Side-chain substitutions in a minibinder against the methyltransferase RsmD

The starting design is a 67-residue minibinder modelled with its second strand along an exposed strand of the target, the 16S rRNA (guanine(966)-N(2))-methyltransferase RsmD from Alphaproteobacteria. All structures here are predicted, and every verdict on binding comes from computation rather than measurement.

Target sequence: MRIIGGTYRGKKLITPVDDLIRPTTDRMRETLFNMLEHGNGPGIRGSKILDLFAGTGALGIEALSRGAAHVTFVDNNSRSMKLIKQNTDLIKSSENASFIVADAVKFKYPGTVYDVVFIDPPYRKNLVTPALTNLHEKGLLNTNSIAVIEYGSDEEIDFTLHFGEIKSRKMGDATFSLLEYLA

Starting design: EEEDLVVILDDDDDDDEEVVSIDDLADDYDQVFVGPANPETLAYIEALREERRRDPSIRFRVRRLRQ

Predicted structure:
Amino acid sequence: MRIIGGTYRGKKLITPVDDLIRPTTDRMRETLFNMLEHGNGPGIRGSKILDLFAGTGALGIEALSRGAAHVTFVDNNSRSMKLIKQNTDLIKSSENASFIVADAVKFKYPGTVYDVVFIDPPYRKNLVTPALTNLHEKGLLNTNSIAVIEYGSDEEIDFTLHFGEIKSRKMGDATFSLLEYLA
Amino acid sequence: EEEDLVVILDDDDDDDEEVVSIDDLADDYDQVFVGPANPETLAYIEALREERRRDPSIRFRVRRLRQ
């Protein structure tokens, strides 16, 4: 797994197993960040980013490399959090990161709002809608904040009344949707 | 280079057990925050204190860890 753009472009990240970074996955991240940087939303540089279901942290770490002001990583697996911390240390960005071990659909973080949220849960677990609902209920977004969701192309997702889809891109079996927070 | 990490636990238990690792904390608490001792973290702590002043049933515990 490598950082694709920004200050740390090409840096190889630590992974928990000898996983192959598949070319399609790297292309998805490249496509996603191009959409965010060239779209009508807040962009990455200077933004507060939330990485829900962070996993390896690939999305949030890419955002740090591209100049995000802060990234909060949320994952219910403490081993994931330790790995993410190791990688943010590797790119000298841990002062711009927070790490929360919690259930993404229940967590709270009073006193802050996010410009961009990445939501990449396991497919077909029906976690996208509860995550969107929690973001609204906990006051974690502003009007015009962007939620980026990845889901299986065969899934139907209820975006709720609080989000409107701006754009979607199908890439094989996965679909990315960019949603605007409507309050 | 010796940065303090702040750990915030969402528990009402004043357990004095020694904190050994984040893995151990994650098994015992619904939410564990870890972050550097910076203005963002301090603002979060103050927001939690403000919530607790309005709703005393809110419990959290702040610990500092040295690397």

Binder V32 and V34 make backbone hydrogen bonds with target V101 and F99, while binder Q31 and F33 lie against target I100. The binder's helix gathers Y44, A47, L48 and E51 around target P110, and binder E40 and D23 form salt bridges with target K48 and K82, respectively. Each step modifies the parent, meaning the best design so far.

1. With L48T, computed binding goes down sharply. The helix leucine packs against target P110 in the parent, whereas the variant cannot be placed with confidence. Threonine is shorter, more polar and less suited to a helix, so it probably covers the proline ring poorly. The parent stays.

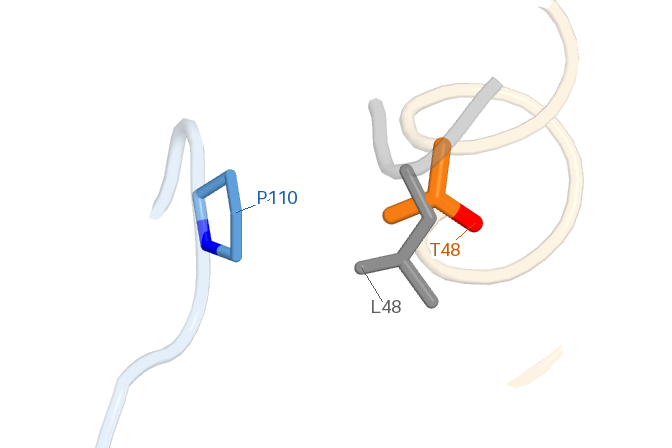
L48T near target P110, with the old side chain in gray, the new one in orange and target residues in blue. Throughout, dashed lines are the polar contacts of just the one model drawn; only those that persist from model to model count as bonds in the text.

2. F33I+V34I+Y44H+I58E makes the modelled interface deteriorate, leaving no reliable pose, and is dropped. In the parent, F33 rests on target S98, I100 and Y109, Y44 on target Y109 and P110, and V34 pairs with the target strand; I58 has no steady contact. Reduced aromatic packing is a plausible cause, although no substitution is isolated.

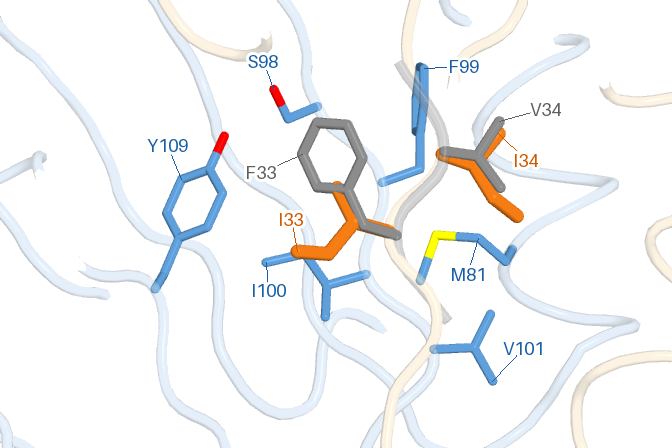
F33I and V34I beside target S98, F99, I100 and Y109.

3. Computed binding goes down with V32M, which is discarded. The valine bonds to target V101 through its backbone, and the variant's placement is uncertain. Methionine offers the same backbone groups, so the loss may reflect valine's stronger preference for a strand conformation.

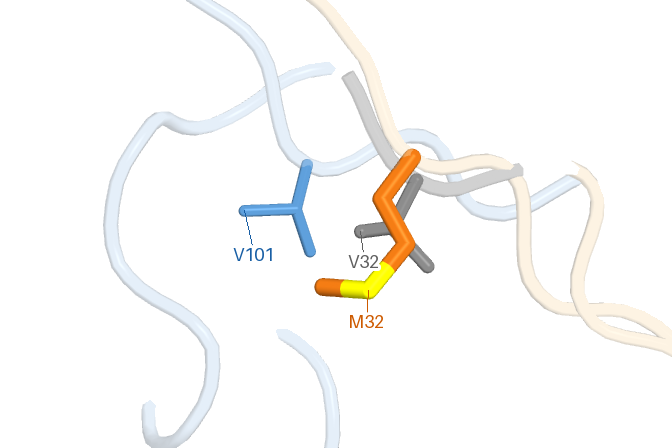
V32M beside target V101.

4. E40M leaves computed binding essentially level. This helix position gives up its salt bridge with target K48, keeps target H70 and gains packing on target Y109, T112 and Y114. Nonpolar contact appears to compensate for the lost charge pair, and the parent keeps its glutamate.

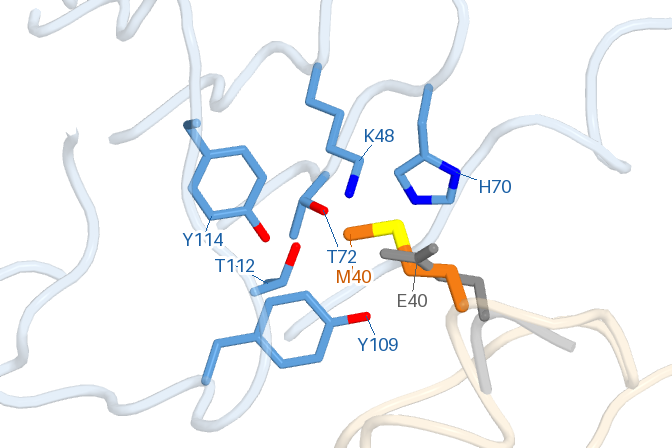
E40M among target K48, H70, Y109, T112 and Y114.

5. Under L5K+A26G+Q31R+E51D, the modelled interface deteriorates greatly and the set is rejected. No dependable pose remains. Parent Q31 packs on target I100 and A102 and hydrogen-bonds to the backbone of target K108, and E51 lies on target P110; L5 and A26 make little or no contact. A bulkier, charged residue at 31 or shorter reach at 51 could each contribute.

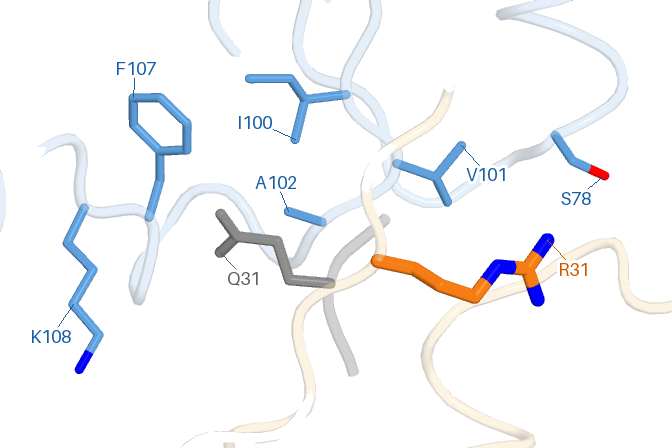
Q31R near target I100, A102, F107 and K108.

6. Q31V alone makes computed binding go down, and the binder's position becomes uncertain. Valine suits a strand but has no side-chain amide to bond with the backbone of target K108, which suggests that this polar link matters. Glutamine is retained.

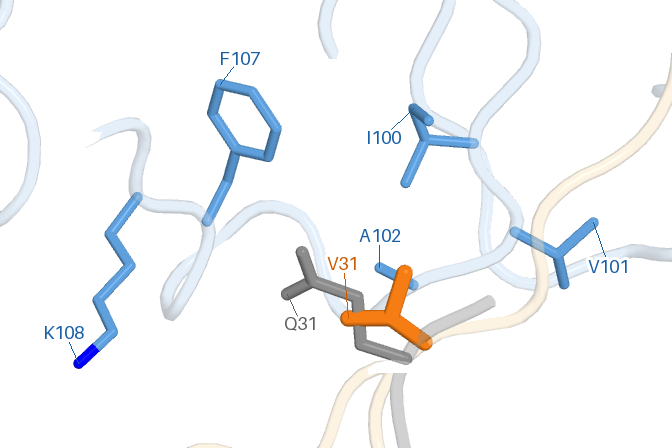
Q31V near target I100, A102 and K108.

7. The modelled interface improves with A26D, which enters the parent. The loop alanine only grazes target V101, and the aspartate has no persistent partner. Its direct contacts do not explain the gain, though a change in loop conformation might.

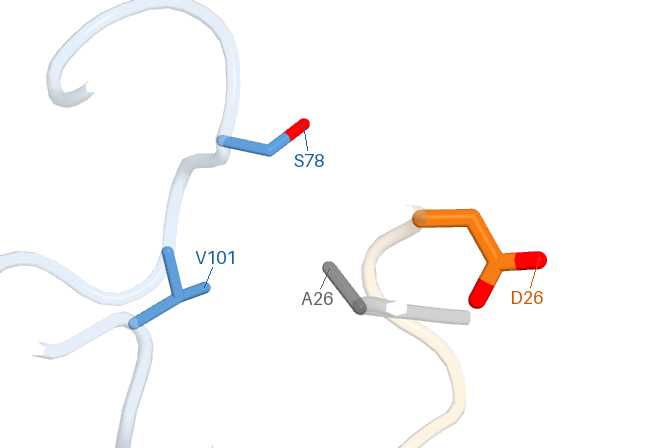
A26D near target S78 and V101.

8. Q31N sends computed binding steeply down and is not kept. In this parent, the glutamine packs on target I100, A102, F107 and K108 while bonding to the K108 backbone; the variant has no trustworthy pose. Asparagine preserves the amide but is one methylene shorter, so reach seems to matter as well as polarity.

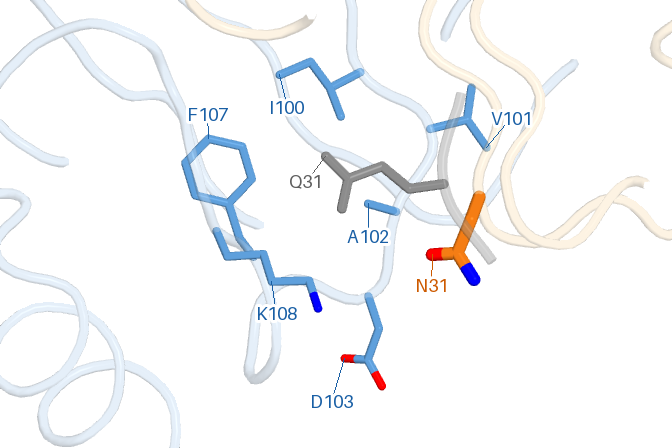
Q31N near target I100, A102, F107 and K108.

9. D30A+Q31L+V34M+A43G causes a large deterioration of the modelled interface, and the parent stands. Binder D30 and A43 make only glancing contacts, but Q31 carries the link to target K108, and V34 packs on target M81 and F99. The variant's placement is unresolved. Losing the amide fits the earlier results, although methionine in the strand or glycine in the helix could also hurt.

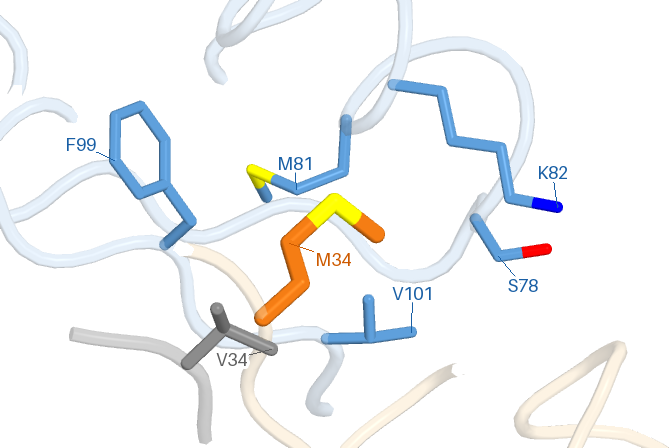
V34M near target M81 and F99.

10. Computed binding goes up with S21D, and it is carried forward. Neither residue at this loop position contacts the target steadily. Elsewhere, binder E40 gains a hydrogen bond to target Y109, while binder Q31 loses its packing on target K108. Any benefit is presumably indirect.

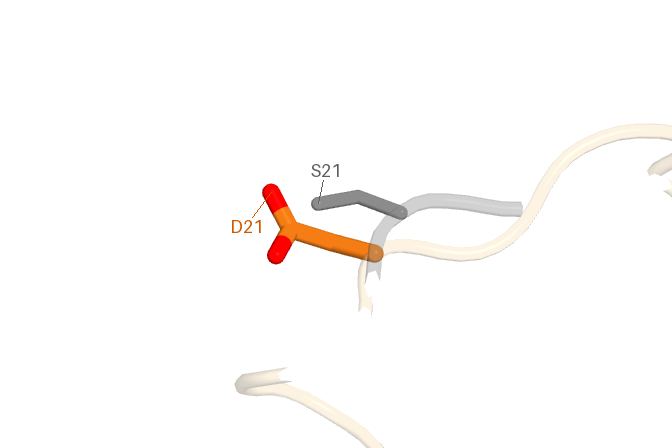
S21D, with no target residue close enough to be drawn.

11. With E2Q+D23E+L25I+A47G the modelled interface improves, giving a new parent. Loop position 25, formerly just brushing target S78, now packs on target M81 and makes a backbone hydrogen bond to target K82; binder V34 also gains target K85. Meanwhile, position 23 loses its salt bridge with K82, G47 scarcely reaches target P110, and Q2 only skims target E95. Closer packing on the target helix may outweigh the losses, but credit belongs to the set.

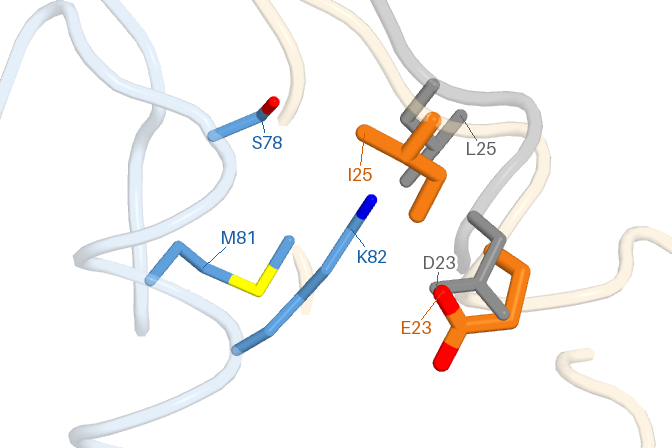
L25I and D23E beside target S78, M81 and K82.

12. Q31I is rejected, as computed binding goes down heavily. The glutamine's contacts with target I100, A102 and K108 give way to an ill-defined pose. Isoleucine offers more nonpolar surface than valine but likewise lacks the amide, so hydrophobic bulk apparently cannot replace the hydrogen bond.

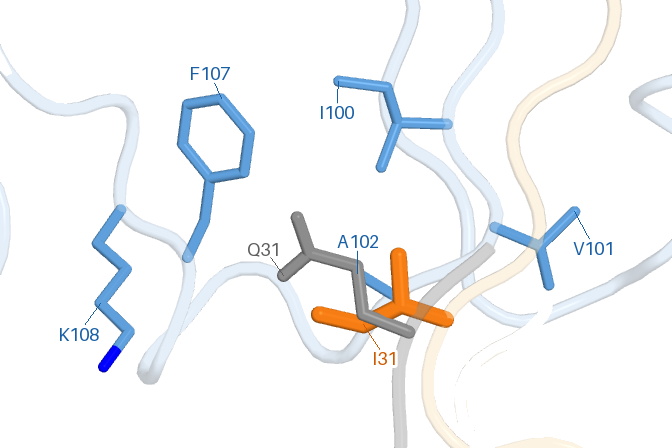
Q31I near target I100, A102 and K108.

13. After L9P+P36N+E40M+E51W, the modelled interface deteriorates severely and the parent is kept. The binder shifts: N36 loses target E95, M40 loses the salt bridge to target K48, and P9 no longer brushes target K108. Binder I22 leaves target M81 and K82, and binder D4 parts from target K85. New contacts, including W51 on target K108 and binder T41 with target S98, do not compensate. Since E40M was neutral in an earlier parent, suspicion falls on the others, including a proline that could disrupt the first strand.

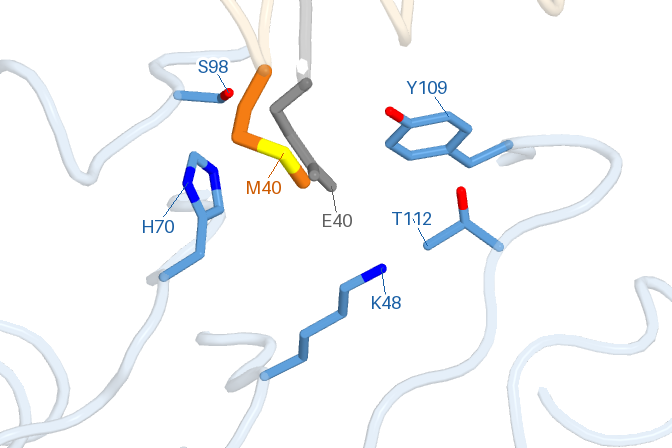
E40M near target K48, H70 and Y109.

14. L65V takes computed binding down and is set aside. This third-strand leucine lightly touches target K85, whereas valine makes no lasting contact. Binder E23 gains a backbone hydrogen bond to target K82, but binder I22 and V34 lose packing on target K82 and K85, respectively. The longer leucine may help support that neighboring packing.

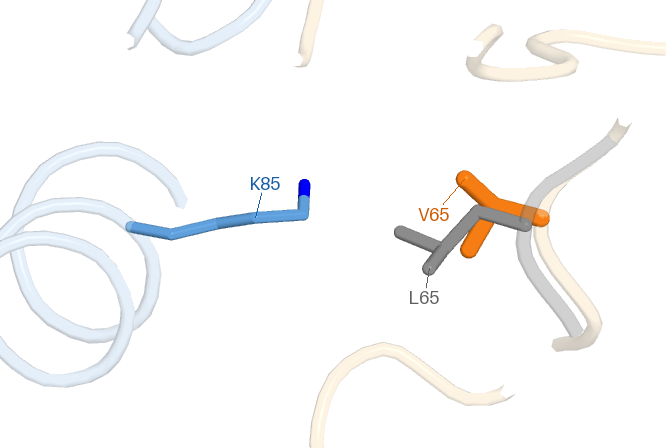
L65V near target K85.

15. The modelled interface deteriorates with F33W, so phenylalanine stays. Tryptophan meets the same target residues, S98, I100 and Y109, but binder V34 loses target K85. The larger ring may disturb how the strand sits without finding a new partner.

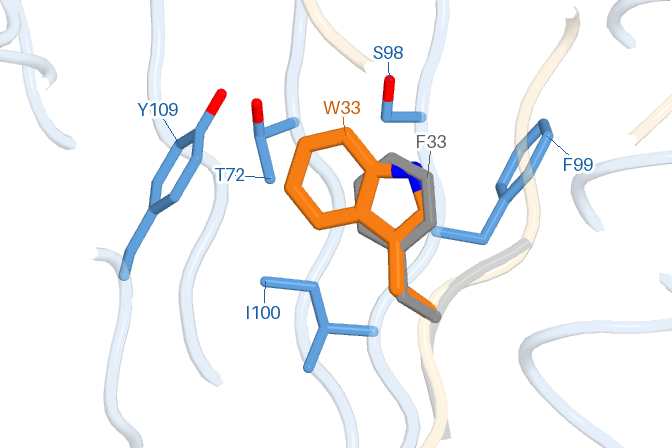
F33W against target S98, I100 and Y109.

16. For I22M+F33I+N38S+L65Y, computed binding goes far down, and none of them is adopted. No credible pose survives. The substitutions affect I22 on target M81 and K82, the F33 ring on the target strand, N38's hydrogen bond to the target E95 backbone, and L65 near target K85. F33I also appeared in step 2, which implicates it without isolating it.

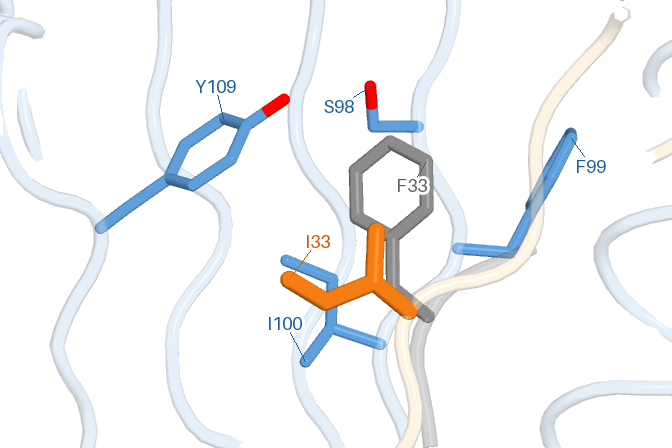
F33I near target S98, I100 and Y109.

17. I25T+D26L+Q31F+P36R makes the modelled interface deteriorate drastically, and the parent is unchanged. The variant cannot be reliably positioned. It makes the contact with target M81 more polar, replaces the peripheral aspartate, removes the amide that reaches target K108 and swaps the proline resting on target E95. The single substitutions at 31 make Q31F a likely contributor.

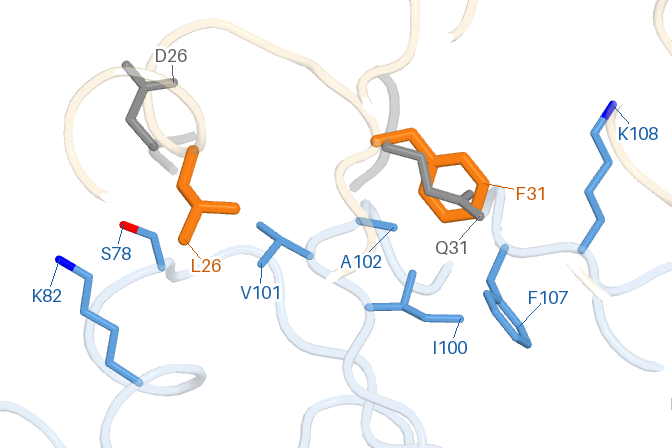
Q31F and D26L near target S78, I100, A102 and K108.

18. Computed binding holds about steady with I22L. Leucine keeps the loop's packing on target M81 and K82 and adds target K85, while binder E23 gains a backbone hydrogen bond to K82. The site seems to accept either aliphatic shape, and the extra contacts bring no clear advantage, so isoleucine remains.

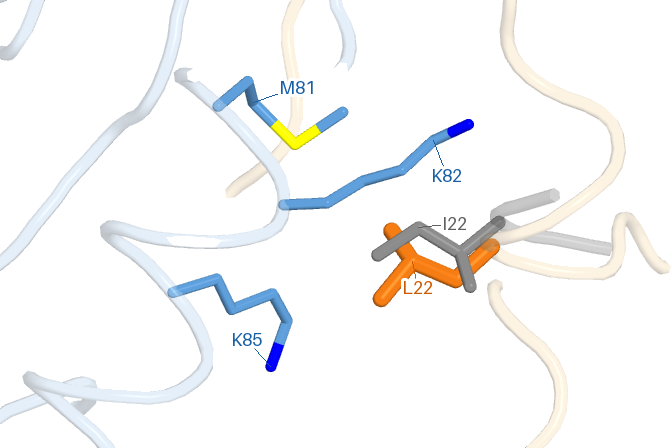
I22L beside target M81, K82 and K85.

The best design is the parent from step 11, carrying E2Q+S21D+D23E+L25I+A26D+A47G. Its interface is confidently modelled, and its predicted binding is far better than that of the start.

Final design: EQEDLVVILDDDDDDDEEVVDIEDIDDDYDQVFVGPANPETLAYIEGLREERRRDPSIRFRVRRLRQ

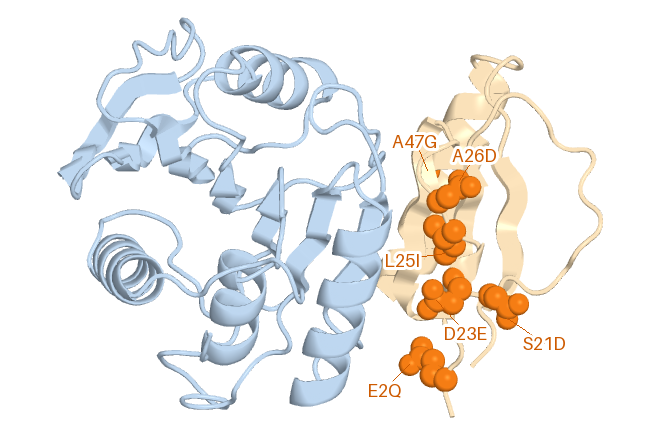
The final complex, with the target in pale blue, the binder in pale orange and side chains that differ from the start as orange spheres.

The predictions favor a binder strand paired with target F99 and V101, with valines at 32 and 34, phenylalanine at 33 and glutamine at 31, whose length and amide suit the target K108 backbone. On the helix, they favor leucine at 48 over target P110, with Y44 and E51 alongside, though the latter two were changed only in combinations. Position 40 accepts glutamate or methionine.

Against target M81, K82 and K85, the models favor aliphatic packing from isoleucine or leucine at 22, with isoleucine at 25 and leucine at 65. Aspartates at 21 and 26 help despite making little direct contact. The predictions argue against shortening Q31 or making it hydrophobic, placing methionine at 32, enlarging F33, or trimming the leucines at 48 and 65.